# Tuning an antibody Fv against a tetratricopeptide repeat protein

The target is a tetratricopeptide repeat protein from Thermogemmatispora sp., or possibly one domain of it.

Target sequence: QIGIPQIICNILYEYGFVYLEQERFELAEKAFNEMLSFIPEGGQDLIALAQYGLARVAAAKGQLNQALSLARASAKVLELVGYRYAKEVRNWLRSICQD

Starting Fv, numbered sequentially along each chain: VH: QVQLQQSDAELVKPGASVKISCKASGYDLTEGLLHWVKQKPEQGLEWIGYIYPLTGTTKYNEKFKGKATLTADKSSSTAYMQLNSLTSEDSAVYFCKMNGFSYWGQGTTLTVSS VL: DIVMTQSQKFMSTSLGNRVSVTCKASQNIGNNVAWFQQKPGQSPKTLIYSASSRQSGVPDRFTGSGSGTDFTLTINNVQSEDLAEYFCQQTYNPPRTFGGGTKLEIK

Computed backbone of the complex, before any changes:
Amino acid sequence: QIGIPQIICNILYEYGFVYLEQERFELAEKAFNEMLSFIPEGGQDLIALAQYGLARVAAAKGQLNQALSLARASAKVLELVGYRYAKEVRNWLRSICQD
Amino acid sequence: QVQLQQSDAELVKPGASVKISCKASGYDLTEGLLHWVKQKPEQGLEWIGYIYPLTGTTKYNEKFKGKATLTADKSSSTAYMQLNSLTSEDSAVYFCKMNGFSYWGQGTTLTVSS
Amino acid sequence: DIVMTQSQKFMSTSLGNRVSVTCKASQNIGNNVAWFQQKPGQSPKTLIYSASSRQSGVPDRFTGSGSGTDFTLTINNVQSEDLAEYFCQQTYNPPRTFGGGTKLEIK
């Protein structure tokens, strides 16, 4: 029972990326937004993961300004909490700003 | 020095609408969910819903769907809650708060009086 | 909706004592409880999240414990500034319901 909302968030996160891979962007967006409903008080890492997922959806839909805003917010939080994913988010952020 | 500054107390008539603001300073709105909470004397605290200010995504307590509408303006660092079709049951103090931090707004007292 | 019950509406204690405020959930919610302090005439302040994690800036004399359905906020070495009402809130599933509150008085 401990961490059930955390588990739900992790599952939604993984499904969001599966939907992204399938190019089912509205389903991906729905999954990442649903994560927000289960984020507990003090769940800054989960907020940052949802932000990254939403950034990926925004980029896939051609909404680059929104994608940049979301990815920067995500990376900032993950670096503050010391998560290994901060580098992944920053690398992705660079790839969409190429250039 | 993070602050959530809410708008001033309101005295309104039944049937009217009101829009309560919550302005953040010293804090990046993109780092959390902003929640709204109702407090009536003797009835305690009720969670109204949240907004994620960066995207405008909202979630409402079913009891407040149709009553409350949550919005945010990222450029002014301000979140808003509009309350519609006011009745005496809406008279309360309303708070905004950020997820993951101790900071609550100072509260906005709404009085609905005929 | 998950009902959060704080069975003691009022508690009295003396400076320096240890006091425990309890909260019971109507179903298993893991560790998904937050605790808030509201001093007279003030807005609430977040003390504890995830049952036992202290929010930044909260003195270490405030501790949270419990999991499942039974949760406790313990105040060690009670100070005069701890005169307040204390609320629990479940953060497991919307709507994020609150307990009814416990008012702490200092004799």

All structures here are modelled, so read every effect on binding as a prediction rather than a measurement.

## Round 1: VH Phe101Tyr and VL Arg96Tyr

With VH Phe101Tyr and VL Arg96Tyr, predicted affinity is far lower than for the starting design. VL Arg96 normally hydrogen-bonds to the backbone of target Ser37 and Ile39, while VH Phe101 only grazes the target. The variant has no reliable bound structure, but losing arginine's hydrogen-bond donors seems the likelier cause.

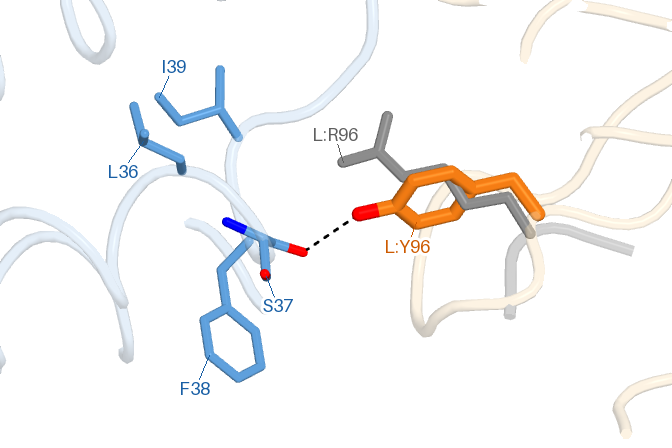
VL Arg96Tyr, with the old side chain in gray, the new one in orange, and target Leu36 through Ile39 in blue. In every panel, a dashed line is a polar contact in that particular model; the text follows the consensus of the predictions, so the two can differ.

## Round 2: VH Tyr50Val and Gly100Ile

Pairing VH Tyr50Val with Gly100Ile is predicted to weaken binding sharply, leaving no convincing complex. Valine is probably too short to replace Tyr50, which lies against target Leu36 and hydrogen-bonds to Ser37. Gly100 bonds to target Glu41 through its own backbone, where a branched side chain may not fit. Either swap could be responsible.

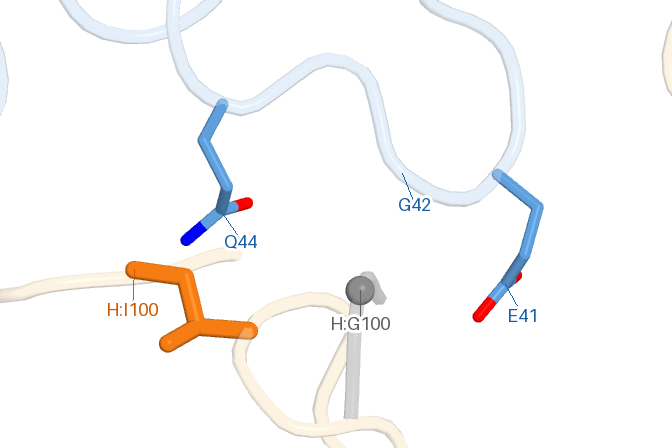
VH Gly100Ile overlaid on the earlier pose, near target Glu41, Gly42 and Gln44.

## Round 3: VH Asp28Ala, VH Tyr52Phe and VL Ala34Arg

Together, VH Asp28Ala, VH Tyr52Phe and VL Ala34Arg are computed to be highly unfavorable, and the binding mode becomes uncertain. Phenylalanine lacks the hydroxyl that Tyr52 offers target Gln51, and arginine may overcrowd the spot where Ala34 meets target Glu41, despite its complementary charge. Asp28 has no lasting contact to lose.

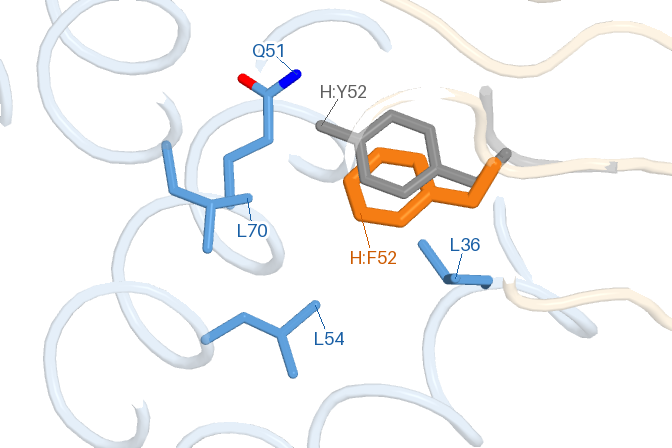
VH Tyr52Phe among target Leu36, Gln51, Leu54 and Leu70.

## Round 4: VH Phe101Gln

VH Phe101Gln leaves predicted affinity about the same. The ring only brushes target Glu41 and Gln44, and glutamine still brushes Glu41, so an aromatic group appears unnecessary here. The starting design remains the current lead.

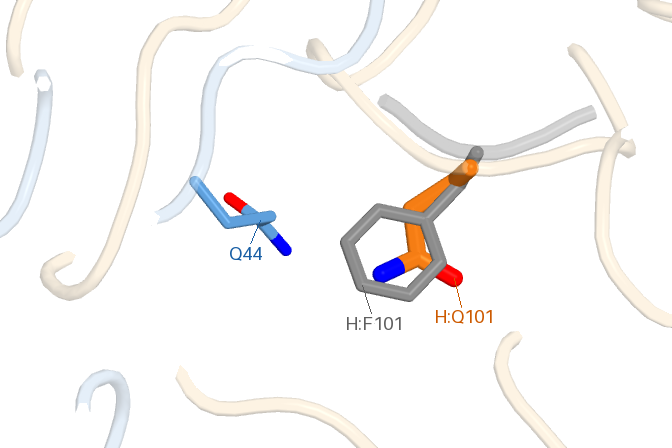
VH Phe101Gln near target Gln44.

## Round 5: VH Phe101His

The VH Phe101His swap is computed to be roughly neutral. Histidine's smaller, polar ring stays in marginal contact with target Glu41 and finds no hydrogen-bond partner on the target.

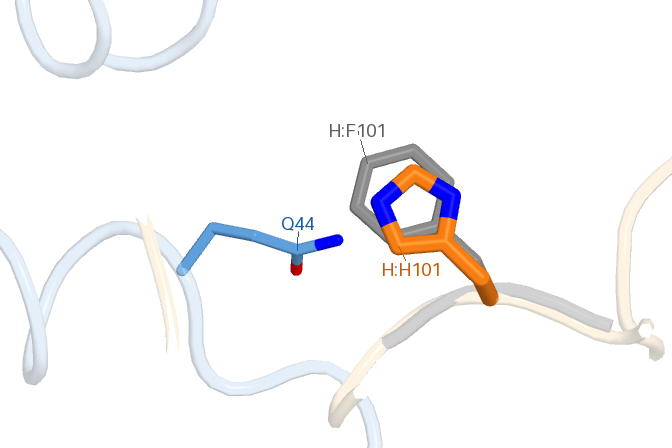
VH Phe101His beside target Gln44.

## Round 6: VH Leu33Glu and VL Ser50Asp

An Fv carrying VH Leu33Glu and VL Ser50Asp is expected to be a much weaker binder. No dependable pose emerges, but both acids look poorly placed. One replaces a leucine resting on hydrophobic target Leu36, and the other sits near target Glu41, which could repel it.

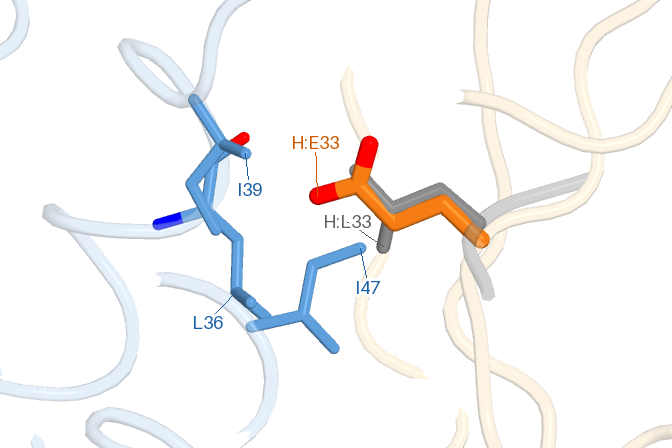
VH Leu33Glu with target Leu36, Ile39 and Ile47.

## Round 7: VH Tyr50Phe and Thr57Leu

Predicted affinity holds steady with VH Tyr50Phe and Thr57Leu. Phe50 still covers target Leu36 and Ser37, and Leu57 still meets target Asn33 and Leu36, but the hydrogen bonds to Ser37 and Asn33 disappear. Packing may compensate, including a new contact between VH Leu33 and target Ile47. Neither swap is kept.

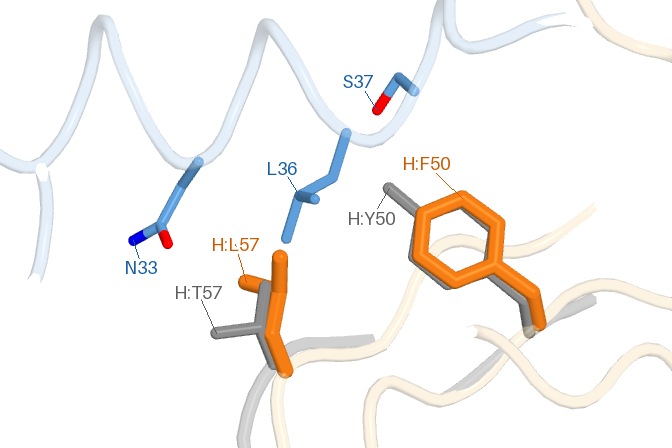
VH Tyr50Phe and Thr57Leu against target Asn33, Leu36 and Ser37.

## Round 8: VH Thr57Leu, VH Asn99Trp and VL Arg96Leu

The modelled interface deteriorates severely under VH Thr57Leu, VH Asn99Trp and VL Arg96Leu, and the Fv cannot be placed reliably. Since Leu57 is tolerated in round 7, suspicion falls on the others. Both replace residues that hydrogen-bond to the target backbone: Asn99 at Pro40, and Arg96 at Ser37 and Ile39.

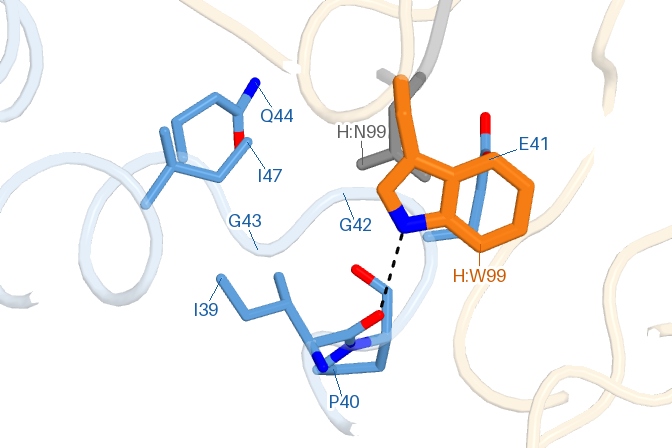
VH Asn99Trp beside target Ile39 through Gln44 and Ile47.

## Round 9: VH Thr30Lys

VH Thr30Lys is predicted to make little difference to binding and is not adopted. Thr30 has a backbone hydrogen bond to target Gln51, whereas lysine makes no persistent contact, suggesting that this bond contributes little.

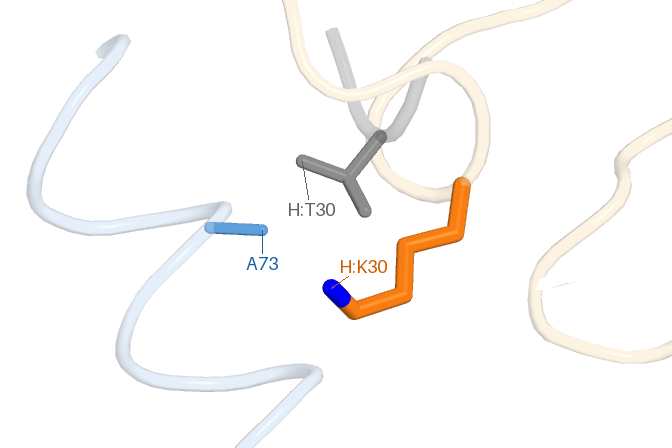
VH Thr30Lys near target Ala73.

## Round 10: VH Leu33Gly

On its own, VH Leu33Gly is computed to be strongly unfavorable, with no well-defined complex. Glycine removes the side chain that sits on target Leu36, probably leaving a gap and loosening CDR-H1. Losing this leucine may also help explain round 6.

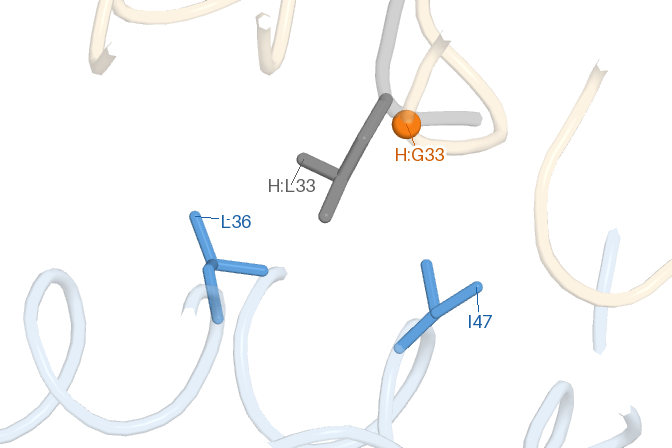
VH Leu33Gly facing target Leu36 and Ile47.

## Round 11: VH Tyr50Arg, Gly100Phe and Phe101Trp

Predicted affinity is much lower after VH Tyr50Arg, Gly100Phe and Phe101Trp. Arginine puts a charge where a ring covered target Leu36, and the added bulk in CDR-H3 may push Gly100's stretch of backbone away from target Glu41. With three swaps and no trustworthy pose, the cause stays open.

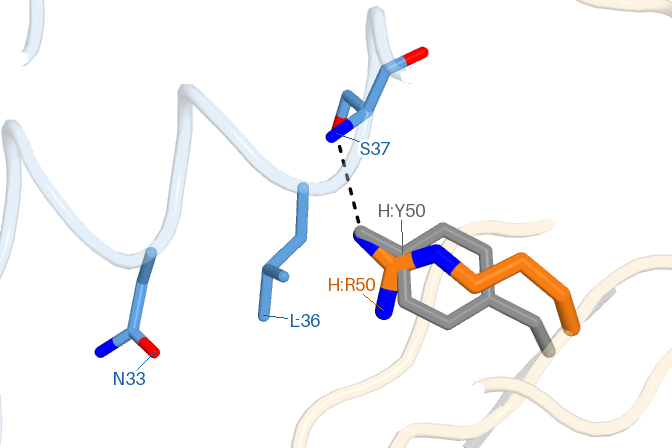
VH Tyr50Arg next to target Asn33, Leu36 and Ser37.

## Round 12: VH Phe101Thr and VL Asn28Met

Combining VH Phe101Thr with VL Asn28Met is computed to be about neutral. Threonine skims target Glu41, and methionine gives up a faint contact with target Gln1. Both positions look peripheral, and the current lead stands.

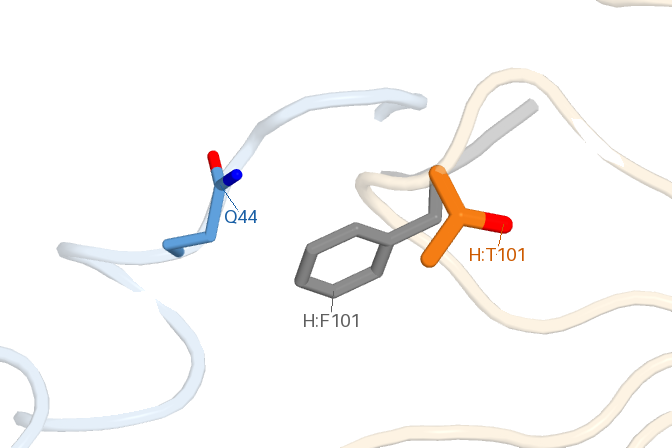
VH Phe101Thr near target Gln44.

## Round 13: VH Glu31Leu, Leu54Ala and Thr55Leu

The variant with VH Glu31Leu, Leu54Ala and Thr55Leu is expected to bind about as well as the current lead. Leu31 trades a salt bridge to target Lys76 and a backbone hydrogen bond to Gln44 for packing against Ala73, Lys76 and Val77. Leu55 reaches target Leu54, Gln66 and Leu70.

Meanwhile, VH Ala54 largely lets go of target Ser69 and Leu70, VH Tyr52 leaves Leu70, and hydrogen bonds to target Ser37 and Asn33 vanish. Gains and losses may cancel, and the variant is set aside.

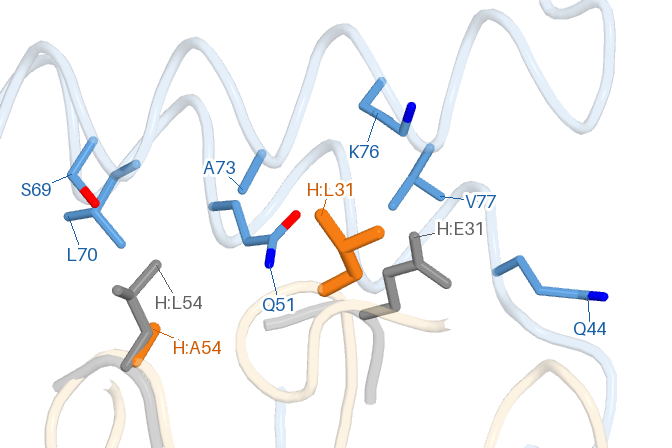
VH Glu31Leu and Leu54Ala with target residues including Ser69, Leu70, Ala73, Lys76 and Val77.

## Round 14: VH Gly32Val, Asn99Gln and Ser102Met

With VH Gly32Val, Asn99Gln and Ser102Met, the modelled interface improves. Glutamine, one methylene longer than asparagine, keeps the hydrogen bond to the target backbone at Pro40, adds one at Ile39 and lies against Glu41. VH Gly100 gains a backbone-to-backbone bond with Glu41 and VH Glu31 meets target Ala73, although VL Ala34 loses touch with Glu41.

Val32 and Met102 make no stable target contact, so Gln99 is the most visible change, but its neighbors could be shaping the loops. All three enter the current lead.

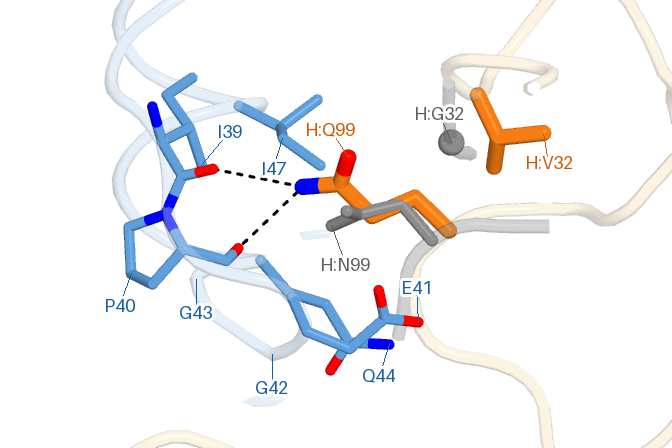
VH Asn99Gln and Gly32Val alongside target Ile39 through Gln44 and Ile47.

## Round 15: VH Glu31Leu and VL Asn32Tyr

Adding VH Glu31Leu and VL Asn32Tyr is predicted to strengthen binding. Leu31 retains a backbone hydrogen bond to target Gln51 and contact with Ala73, and it replaces the Lys76 salt bridge with packing, plausibly along lysine's hydrocarbon stem. Tyr32 extends from target Pro5 to Pro40 and hydrogen-bonds to the Gln6 backbone, while VL Pro94 settles against target Ser37.

Aromatic rings generally pair well with prolines, but either swap could supply the gain. Both are carried forward.

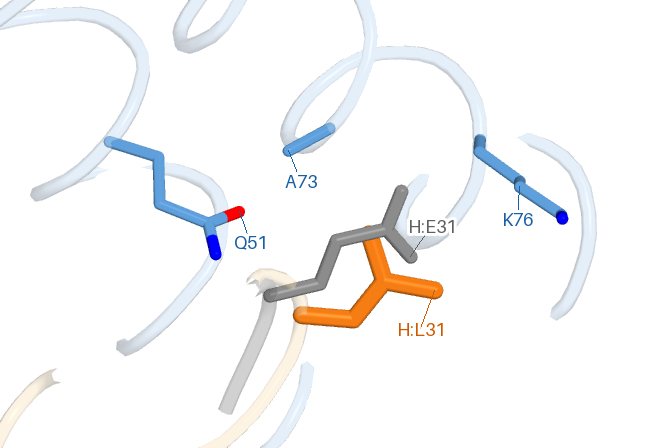
VH Glu31Leu with target Gln51, Ala73 and Lys76.

## Round 16: VH Phe101Gln

Made on the current lead, VH Phe101Gln is computed to be favorable and is kept. Like phenylalanine, glutamine only grazes target Glu41, so its own contacts do not explain the result. Elsewhere, VL Arg96 gains a salt bridge to Glu41, while VH Tyr50 loses a hydrogen bond to target Ser37. The same swap is neutral in round 4, suggesting an indirect effect that depends on the intervening changes.

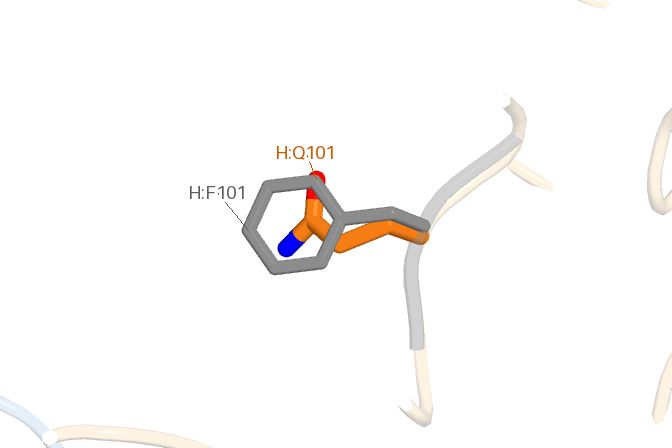
VH Phe101Gln, with no target residue close enough to be drawn.

## Round 17: VH Tyr27Phe and Thr30Lys

VH Tyr27Phe plus Thr30Lys is predicted to weaken binding greatly. Phe27 loses a light touch on target Leu80, and Lys30 brushes target Ser69 instead of Gln51 and Ala73. VH Leu31 comes away from target Lys76 and Val77, and VH Tyr52 stops packing against Gln51. New CDR-H2 contacts with target Asn33, Ser37 and Gln66 apparently cannot compensate.

A shift in CDR-H1 is plausible. Lys30 is tolerated in round 9, but on a different background, so Phe27 cannot be singled out. Both are dropped.

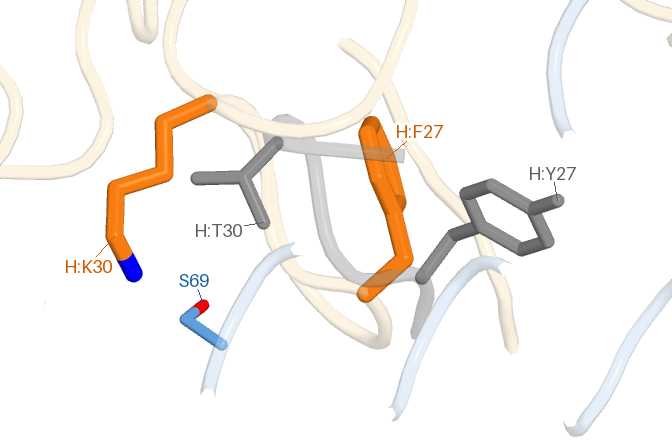
VH Thr30Lys and Tyr27Phe near target Ser69, with the old binder overlaid on the new pose.

## The final design

The best design comes from round 16 and is expected to be a much stronger binder than the start. It carries VH Glu31Leu, Gly32Val, Asn99Gln, Phe101Gln and Ser102Met, plus VL Asn32Tyr, and its interface is modelled with confidence.

Final sequences: VH: QVQLQQSDAELVKPGASVKISCKASGYDLTLVLLHWVKQKPEQGLEWIGYIYPLTGTTKYNEKFKGKATLTADKSSSTAYMQLNSLTSEDSAVYFCKMQGQMYWGQGTTLTVSS VL: DIVMTQSQKFMSTSLGNRVSVTCKASQNIGNYVAWFQQKPGQSPKTLIYSASSRQSGVPDRFTGSGSGTDFTLTINNVQSEDLAEYFCQQTYNPPRTFGGGTKLEIK

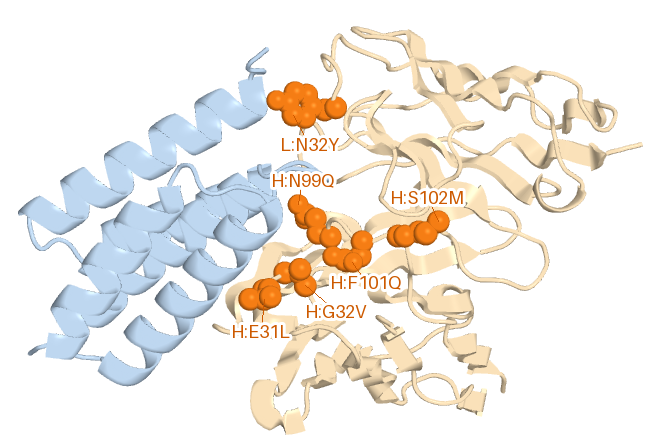
The final complex, with the target in pale blue, the binder in pale orange and the changed side chains as orange spheres.

## What this target wants

The predictions favor polar partners for the target's Ile39 to Gly42 loop. VH Lys97 and VL Arg96 form salt bridges with Glu41, VH Gln99 and VL Arg96 hydrogen-bond to the loop's backbone, and VH Gly100 offers its own backbone to Glu41. VH position 101 tolerates several side chains, with glutamine preferred in the final setting.

Around that loop, they favor hydrophobic and aromatic packing. VH Leu33, Tyr50 and Tyr52 cover target Leu36, with Tyr52 also bonding to Gln51, and VH Leu31 lies along target Ala73, Lys76 and Val77. VL Tyr32 and Tyr92 meet the patch around target Pro5.

The clearest thing to avoid is stripping the side chain from VH Leu33. Evidence from combined swaps also argues against replacing VL Arg96, adding bulk at VH 100, removing the ring at VH 50, placing acids near target Leu36 or Glu41, and pairing VH Phe27 with Lys30.